The target is the Tc1-like transposase DDE domain-containing protein from Deinococcus.

Target sequence: MKLLFLDEAAIWLTQPNTYSWRPIQQPLRVPTSKARGIRARLNLMGVVEYGSGTVFYREIEGNTTGQAVVDFIEVLAADANPECPTVVLVDRASVHTCSAVNQQRKRWQDLGLIIAHLPAYSPELNDMEPQWRHLKYQELPERHYQNKTDLRRAVGGANWGIAI

Starting minibinder sequence: SLLAKREHIVLLKTVVRVIGEWRGESPGEIEDNLDQIENSDAARERIGRRFLGDKYDPLRAAAERMAQ

Folding the sequences together gives this model.
Amino acid sequence: MKLLFLDEAAIWLTQPNTYSWRPIQQPLRVPTSKARGIRARLNLMGVVEYGSGTVFYREIEGNTTGQAVVDFIEVLAADANPECPTVVLVDRASVHTCSAVNQQRKRWQDLGLIIAHLPAYSPELNDMEPQWRHLKYQELPERHYQNKTDLRRAVGGANWGIAI
Amino acid sequence: SLLAKREHIVLLKTVVRVIGEWRGESPGEIEDNLDQIENSDAARERIGRRFLGDKYDPLRAAAERMAQ
């Protein structure tokens, strides 16, 4: 049996971190991306495998919708095996409980992929949380990206996961 | 810690319930497995290995090591 934790995260062009100060007596510069009046971000969806710690992820273009969840799970279901089932643990967010996802559950179960919900109010049970923190605060610390393309490149170059 | 052990119990019970239902186990068989997981370290390890295989770690060490 394979156990995966699925979660979503947003990475902003200017990431919040503990410090963004310049050397003493230099004024802090506001990143130009904030001056545009729109807070650009990279939306990600990912899974981590229990035991191996291997992360697979994908960028979601636009809003994170139920269809985006379906599309991501379809990639996982392509490698599913009814003789060795895959359990995908998700929280109870609306994008995980929507009709788009629910319409696929029977078909995925026949392929050997089972969606399971973590108990309500239990974010500490989702092993993707440490993965997002590692990406945000260890691989991308104190970064000011000019645009999404640069941020996307930085996420892809980070040593944290495998794009699918 | 006691929090890590409790988190592991909750996670394993979630998995055992979902797989038991998918396999068509009776509600009584599922609840018996859940009770054993809650109340016995030895039963929890046995059931955890049966459902998750040789990768089963009764202290969820992989997730805790990632946090270190």
């Amino acid at each position: 049996m394979k156990l995966l934790f699925l979660d979503e995260a947003a990475i902003w062009l200017t990431q919040p971190n503990t410090y963004s100060w310049r050397p003493i007596q230099q004024p802090l510069r506001v990143p130009t991306s904030k001056a545009r009046g729109i807070r650009a971000r990279l939306n990600l969806m990912g899974v981590v495998e229990y035991g191996s710690g291997t992360v697979f992820y994908r960028e979601i273009e636009g809003n994170t919708t139920g269809q985006a969840v379906v599309d991501f799970i379809e990639v996982l279901a392509a490698d599913a095996n009814p003789e060795c089932p895959t359990v995908v643990l998700v929280d109870r967010a609306s994008v995980h409980t929507c009709s788009a996802v629910n319409q696929q559950r029977k078909r995925w179960q026949d392929l050997g992929l089972i969606i399971a919900h973590l108990p309500a109010y239990s974010p500490e049970l989702n092993d993707m949380e440490p993965q997002w923190r590692h990406l945000k605060y260890q691989e991308l610390p104190e970064r000011h990206y000019q645009n999404k393309t640069d941020l996307r490149r930085a996420v892809g170059g980070a040593n944290w996961g495998i794009a699918i | 810690s006691l929090l890590a052990k409790r988190e592991h119990i909750v996670l394993l019970k979630t998995v055992v319930r979902v797989i038991g239902e998918w396999r068509g186990e009776s509600p009584g068989e599922i609840e018996d497995n859940l009770d054993q997981i809650e109340n016995s370290d030895a039963a929890r390890e046995r059931i955890g290995r049966r459902f998750l295989g040789d990768k089963y770690d009764p202290l969820r060490a992989a997730a805790e090591r990632m946090a270190q």

All structures and binding outcomes described here come from computational prediction, and none has been measured.

## Variant 1: I19R

I19R replaces an isoleucine in binder helix 1 that rests against target M1 and V87. Set against the starting design, the variant is predicted to bind far more poorly, and the mutation is dropped. No reliable binding geometry is obtained, so the contacts of R19 are unknown. A long, charged side chain is probably costly to bury against these nonpolar residues.

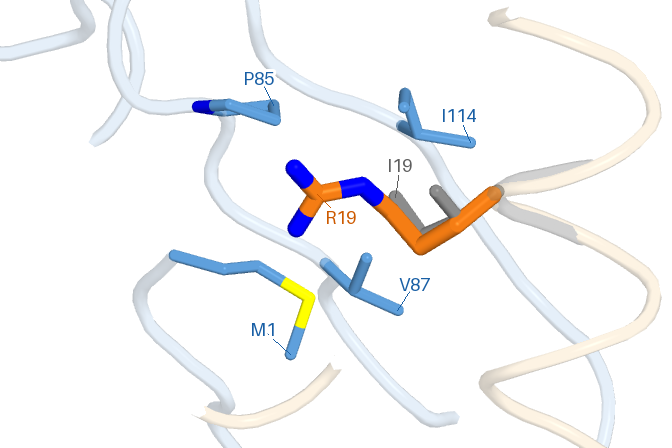
I19R laid onto the starting pose near target M1, P85, V87 and I114, with the old side chain in gray, the new one in orange and target residues in blue. Here and below, any dashes link polar atoms that lie close in one sampled model; the description keeps to bonds found in a majority of the models.

## Variant 2: I19L

I19L exchanges the same isoleucine, next to target M1 and V87, for its isomer. Checked in silico, the mutation looks like an improvement in binding, and this variant becomes the parent, the design on which further mutations are made. L19 contacts target P85 and V87. Elsewhere, binder L11, K55 and P58 gain contacts with target L125, M1 and G51, respectively, while some others lapse, including a backbone hydrogen bond from binder D57 to target Y50. Leucine branches farther from the backbone and favors helices, which may give a better fit at the same volume.

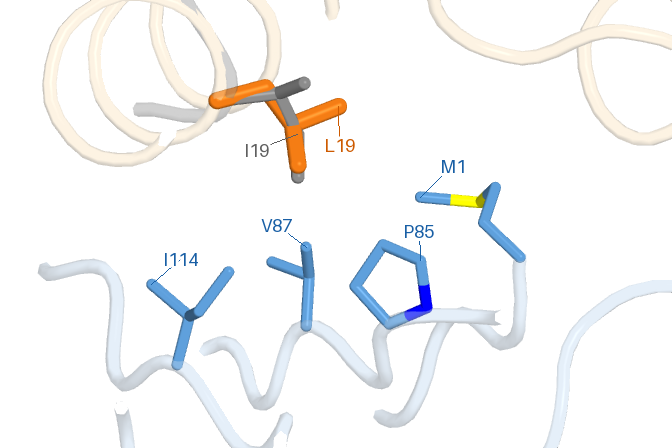
I19L beside target M1, P85, V87 and I114.

## Variant 3: V18A

V18A shortens a helix 1 valine that lies against the target strand residues V87, I114 and A116. With this mutation, the modelled complex appears more stable than that of the parent, and V18A is carried forward with I19L. A18 only grazes target I114 and A116, while binder W22 gains contact with target Q109. The smaller side chain may let the helix settle more comfortably, and the helical preference of alanine could also contribute.

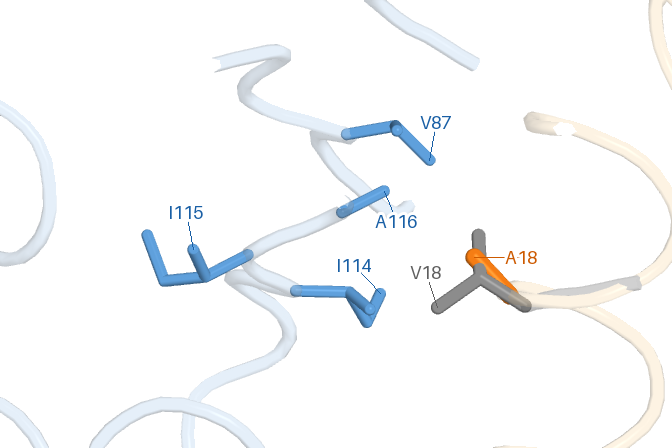
V18A opposite target V87, I114, I115 and A116.

## Variant 4: L11W/V15M

L11W/V15M enlarges two helix 1 residues: L11, which touches target F5, and V15, which touches target L3 and L89. Following these mutations, predicted binding is greatly reduced, and the parent is kept. W11 reaches target L3 as well as F5, and M15 adds target V87. Binder L19 trades target P85 for M1. The added bulk may displace the helix, although this pair does not show which mutation is responsible.

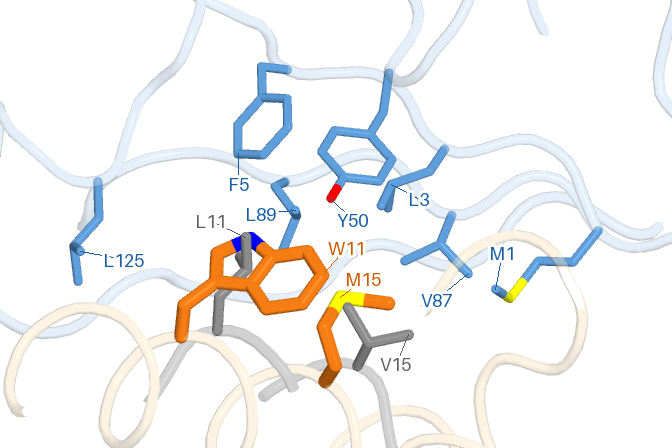
L11W/V15M among target residues including L3, F5, V87 and L89.

## Variant 5: T14N/L19F

T14N/L19F alters helix 1 at T14, which lightly brushes target L89, A116, H117 and P119, and at L19, which sits against target P85 and V87. Compared with the parent, the variant has far inferior computed binding and is set aside. It cannot be placed on the target with confidence, so no new contacts can be assigned. Either the more polar asparagine or the larger phenylalanine could be at fault.

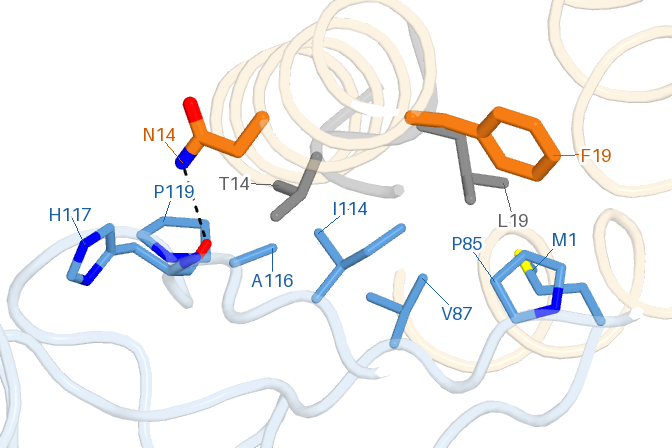
T14N/L19F with nearby target residues, including P85, V87, A116, H117 and P119.

## Variant 6: L19F

L19F alone puts an aromatic ring in place of the leucine that meets target P85 and V87. Assessed in silico, this looks like a large setback for binding, and leucine stays. F19 contacts target M1 and P85 but not V87, and target M1 now touches binder V15 instead of K55. The rigid ring probably fits poorly in a space that suits leucine. This mutation could account for the result of variant 5, leaving the effect of T14N unresolved.

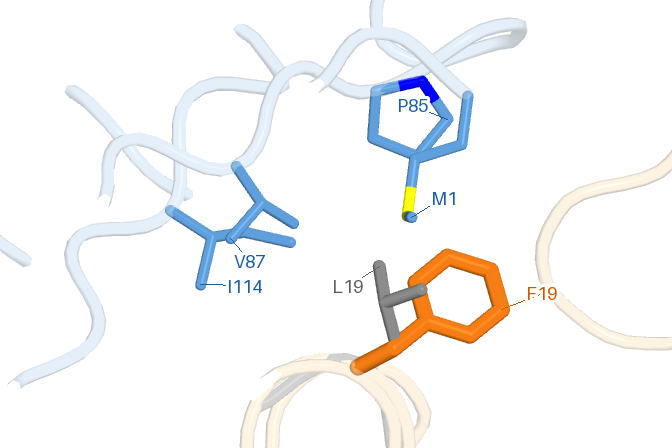
L19F beside target M1, P85, V87 and I114.

## Variant 7: L11E

L11E introduces an acid into helix 1 where leucine touches target F5. The complex carrying it is predicted to be less stable than the parent complex, and the mutation is not retained. E11 lies against target L125 instead of F5 and comes close to target D127. Lost nonpolar packing and repulsion between the carboxylates are both plausible causes.

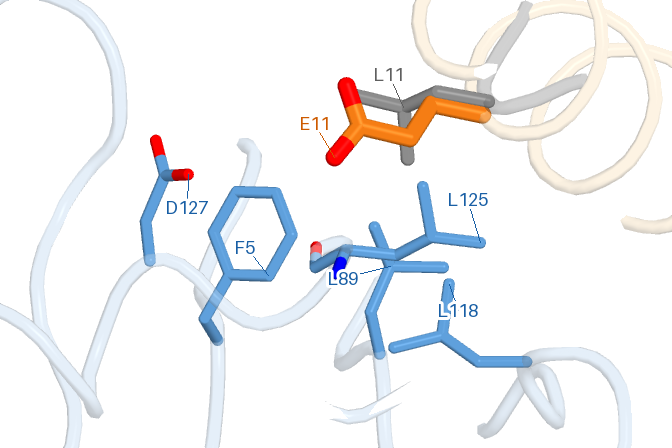
L11E near target F5, L89, L118, L125 and D127.

## Variant 8: W22Y/P58S

W22Y/P58S changes helices 1 and 4. Binder W22 nestles against target P82, P85, Q109 and I114 and hydrogen-bonds to the Q109 backbone, whereas binder P58 just skims target Y50. After these mutations, computed binding is reduced, and the parent stands. Y22 keeps target P85, Q109 and I114 but lacks P82 and the hydrogen bond. S58 has no persistent contact, and binder L19 loses target P85. Removal of the indole ring and its NH donor is a likely cause, but P58S cannot be excluded.

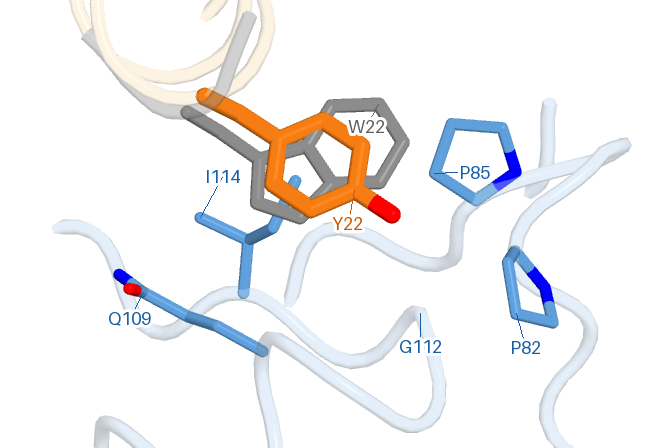
W22Y amid target P82, P85, Q109, G112 and I114.

## Variant 9: K55F

K55F replaces a helix 4 lysine that leans on target M1. Judged against the parent, its predicted binding is inferior, so lysine is retained. F55 touches target M1 and L3, but binder V15 loses target L89 and binder L19 loses target P85. The ring may gain its local contact at the expense of how helix 1 is seated.

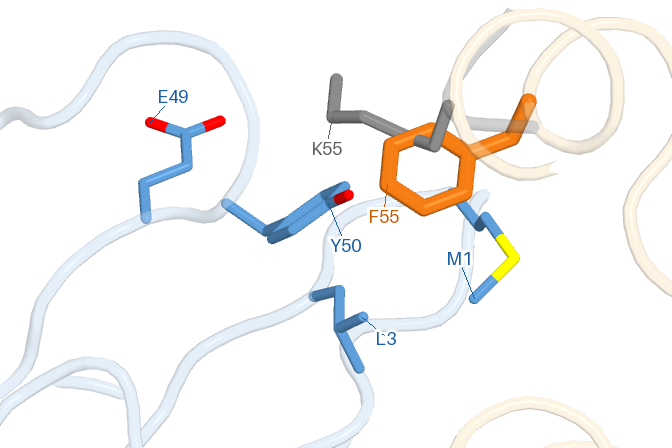
K55F next to target M1, L3, E49 and Y50.

## Variant 10: D32Y/R60V

D32Y/R60V removes charges from binder helices 2 and 4, at positions that have no consistent target contact in the parent. In silico, the pair looks neutral for binding, and neither mutation is adopted. Y32 and V60 do not engage the target either, which probably explains why such marked changes in chemistry matter so little.

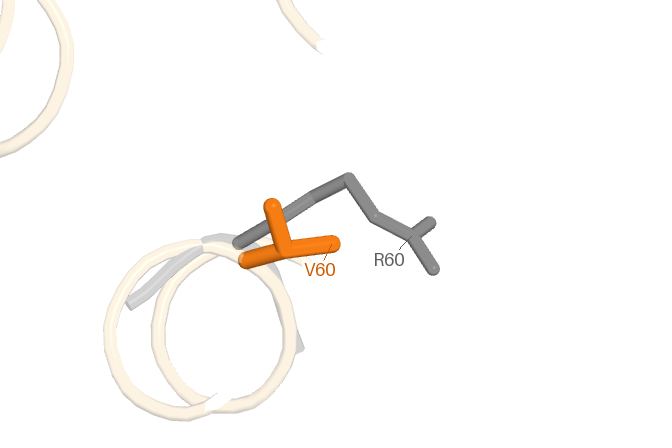
R60V, with no target residue near enough to be drawn.

## Variant 11: L11W

L11W, now without V15M, enlarges the helix 1 leucine that contacts target F5. With tryptophan here, the modelled complex appears far less stable, and the parent is unchanged. W11 touches target L3, F5 and Y50, while binder L19 loses target P85 and binder L59 no longer lies against target Y50. The indole seems too large to fit without disturbing other contacts. L11W is thus enough to explain variant 4, and the effect of V15M remains unknown.

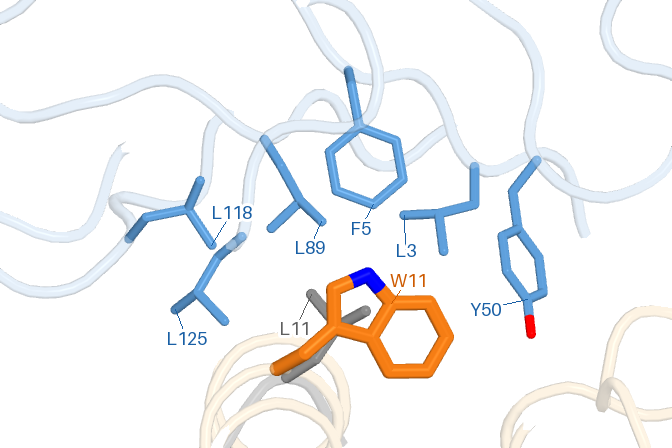
L11W surrounded by target L3, F5, Y50, L89, L118 and L125.

## Variant 12: F51P

F51P places proline in binder helix 3, where phenylalanine makes only glancing contact with target M1. Following the mutation, predicted binding falls sharply, and the variant is discarded. P51 makes no lasting target contact. In helix 4, D57 gains target Y50, and A63 takes over from K55 at target M1. Proline lacks the backbone NH needed for helical hydrogen bonding, so the cost probably arises through the binder's own fold.

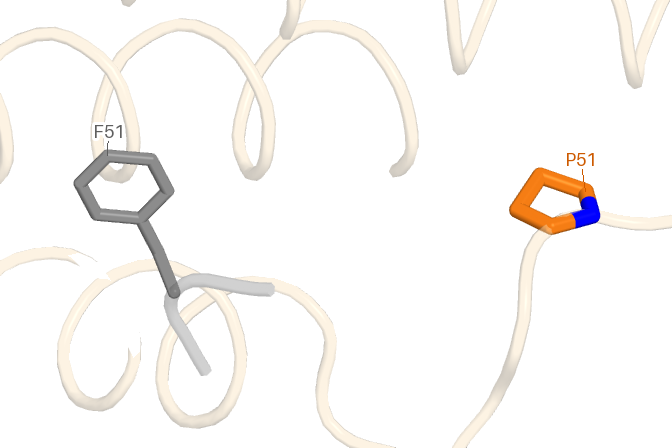
F51P with the parent laid onto the new pose and no target residue close enough to show.

## Variant 13: T14H/V15I

T14H/V15I changes adjacent helix 1 residues. T14 is in marginal contact with target L89, A116, H117 and P119, and V15 rests on target L3 and L89. Set beside the parent, the variant shows much weaker computed binding and is not pursued. H14 lies against target P119, and I15 keeps the partners of valine. Binder L11 gains target L89, but binder V10 loses target L125. The imidazole may crowd the interface, although this variant alone cannot separate the mutations.

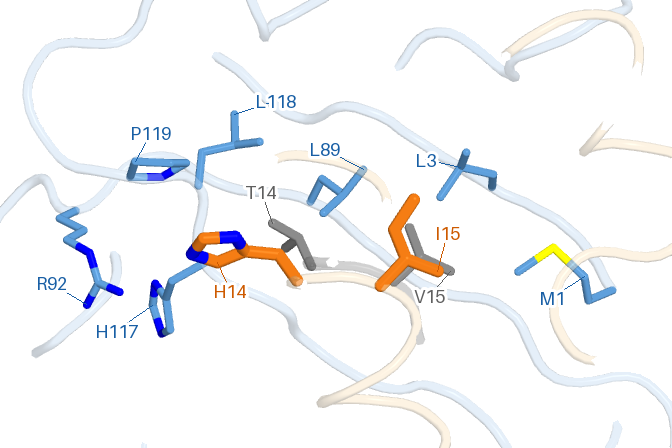
T14H/V15I facing target residues including L3, L89, H117, L118 and P119.

## Variant 14: L59V

L59V shortens a helix 4 leucine that both lies against target Y50 and forms a backbone hydrogen bond with it. Checked computationally, binding looks about the same, and the parent is kept. V59 has no stable contact with the target, which suggests that the interactions at this position contribute little.

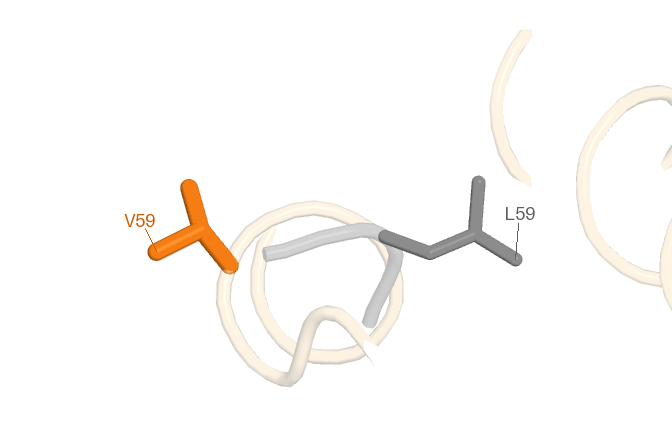
L59V with the parent superposed on the new pose and no target residue within drawing range.

## Variant 15: L59D

L59D substitutes an acid for the same leucine beside target Y50. Carrying this mutation, the predicted complex appears about as stable as that of the parent, which remains in place. D59 does not hold a target contact. Binder R60 gains a salt bridge to target D127, and binder K55 loses target M1. These shifts may offset one another, but together with L59V the simpler reading is that position 59 is tolerant.

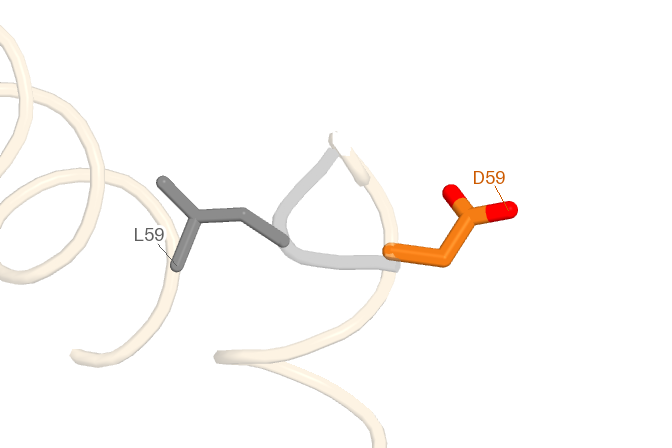
L59D with the parent overlaid on the new pose and no target residue near enough to appear.

## Variant 16: V10M/V15A

V10M/V15A lengthens one helix 1 valine, which touches target P119 and L125, and trims another, which touches target L3 and L89. After the double mutation, modelled binding is reduced, and both valines stay. M10 preserves the contacts of V10, whereas A15 no longer engages the target. An unfilled space over target L3 and L89 is a reasonable explanation, though neither mutation is isolated.

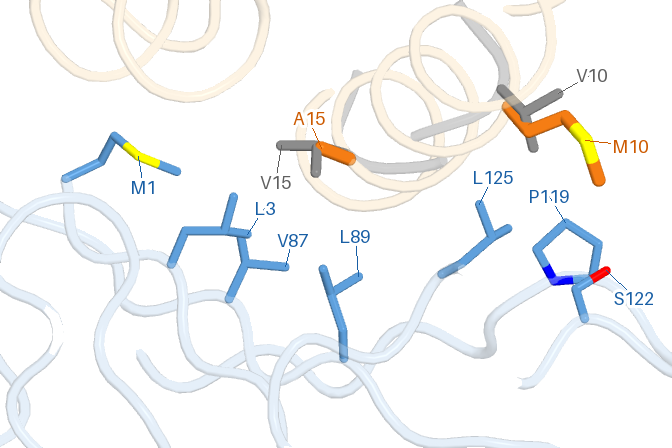
V10M/V15A with target residues including L3, L89, P119 and L125.

## Variant 17: V15I

V15I alone adds one carbon to the helix 1 side chain over target L3 and L89. Relative to the parent, predicted binding is essentially indistinguishable, and valine is kept. I15 touches the same target residues, so the site seems to have room for a slightly larger aliphatic group. This points to T14H as the likely source of the loss in variant 13.

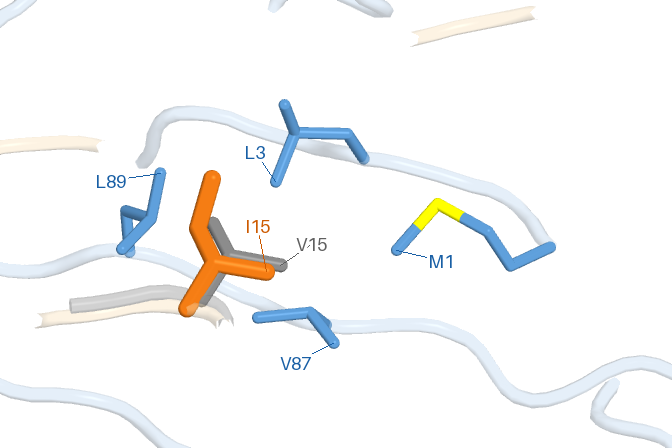
V15I above target M1, L3, V87 and L89.

## Variant 18: W22V

W22V removes the helix 1 indole that spans target P82, P85, Q109 and I114 and hydrogen-bonds to the Q109 backbone. Evaluated in silico, it looks like a severe loss of binding, and tryptophan is retained. V22 reaches only target Q109 and I114, without the hydrogen bond. Binder A18 gains target A116, but binder V15 and L19 lose target L3 and P85, respectively. As with tyrosine, the smaller residue probably cannot anchor this part of the helix as the indole does.

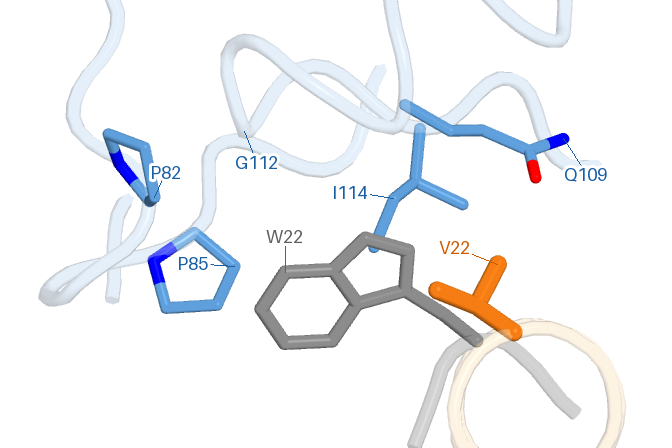
W22V amid target P82, P85, Q109, G112 and I114.

## Variant 19: L3R/E7I

L3R/E7I alters the start of helix 1. Binder L3 has no regular target contact, while E7 rests on target L125 close to the acidic target residue E124. With both mutations, the modelled complex appears far more stable than that of the parent, and both are adopted. I7 keeps the contact with target L125, and R3 just reaches target E124. Binder T14 settles onto target A116 and L118, and binder A18 onto target A116, while binder L11 and K55 lose target F5 and M1, respectively. Relief of charge repulsion, perhaps helped by the nearby arginine, is the likely reason, but the share of each mutation is unknown.

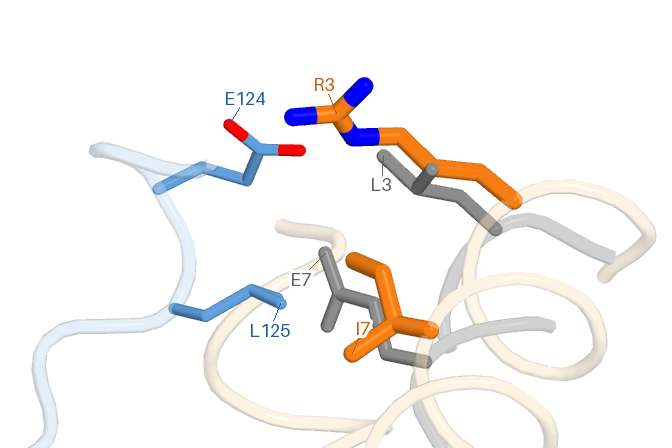
L3R/E7I next to target E124 and L125.

## Final design and interface preferences

The best design overall is L3R/E7I/V18A/I19L, which has a confidently modelled interface and is predicted to bind far better than the starting design.

Final sequence: SLRAKRIHIVLLKTVVRALGEWRGESPGEIEDNLDQIENSDAARERIGRRFLGDKYDPLRAAAERMAQ

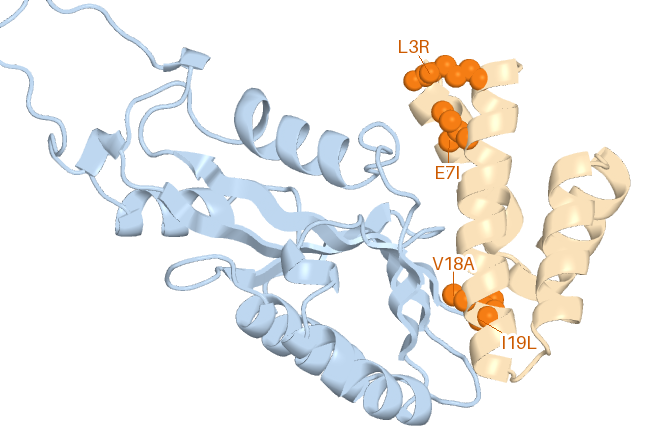
The whole final complex, with the target in pale blue, the binder in pale orange and side chains that differ from the start as orange spheres.

The predictions favor a closely fitted, mostly nonpolar face on binder helix 1. Binder I7, V10 and L11 cover target L125, binder T14, V15, A18 and L19 lie across the target strands, and binder W22 bridges target P85, Q109 and I114 while hydrogen-bonding to the Q109 backbone. Helix 4 adds contacts around target Y50 and a salt bridge from binder R65 to target D127, although its position 59 tolerates substitution.

Side-chain size appears as important as hydrophobicity. The favored binder has tryptophan at 22, leucine at 19, alanine at 18, valine or isoleucine at 15, a compact threonine at 14 and leucine at 11, with a nonpolar residue at 7 accompanied by arginine at 3. The predictions argue against acids near target E124 and D127, arginine at binder position 19, aromatic rings at 11, 19, 55 and probably 14, a smaller residue at 22, and proline at 51.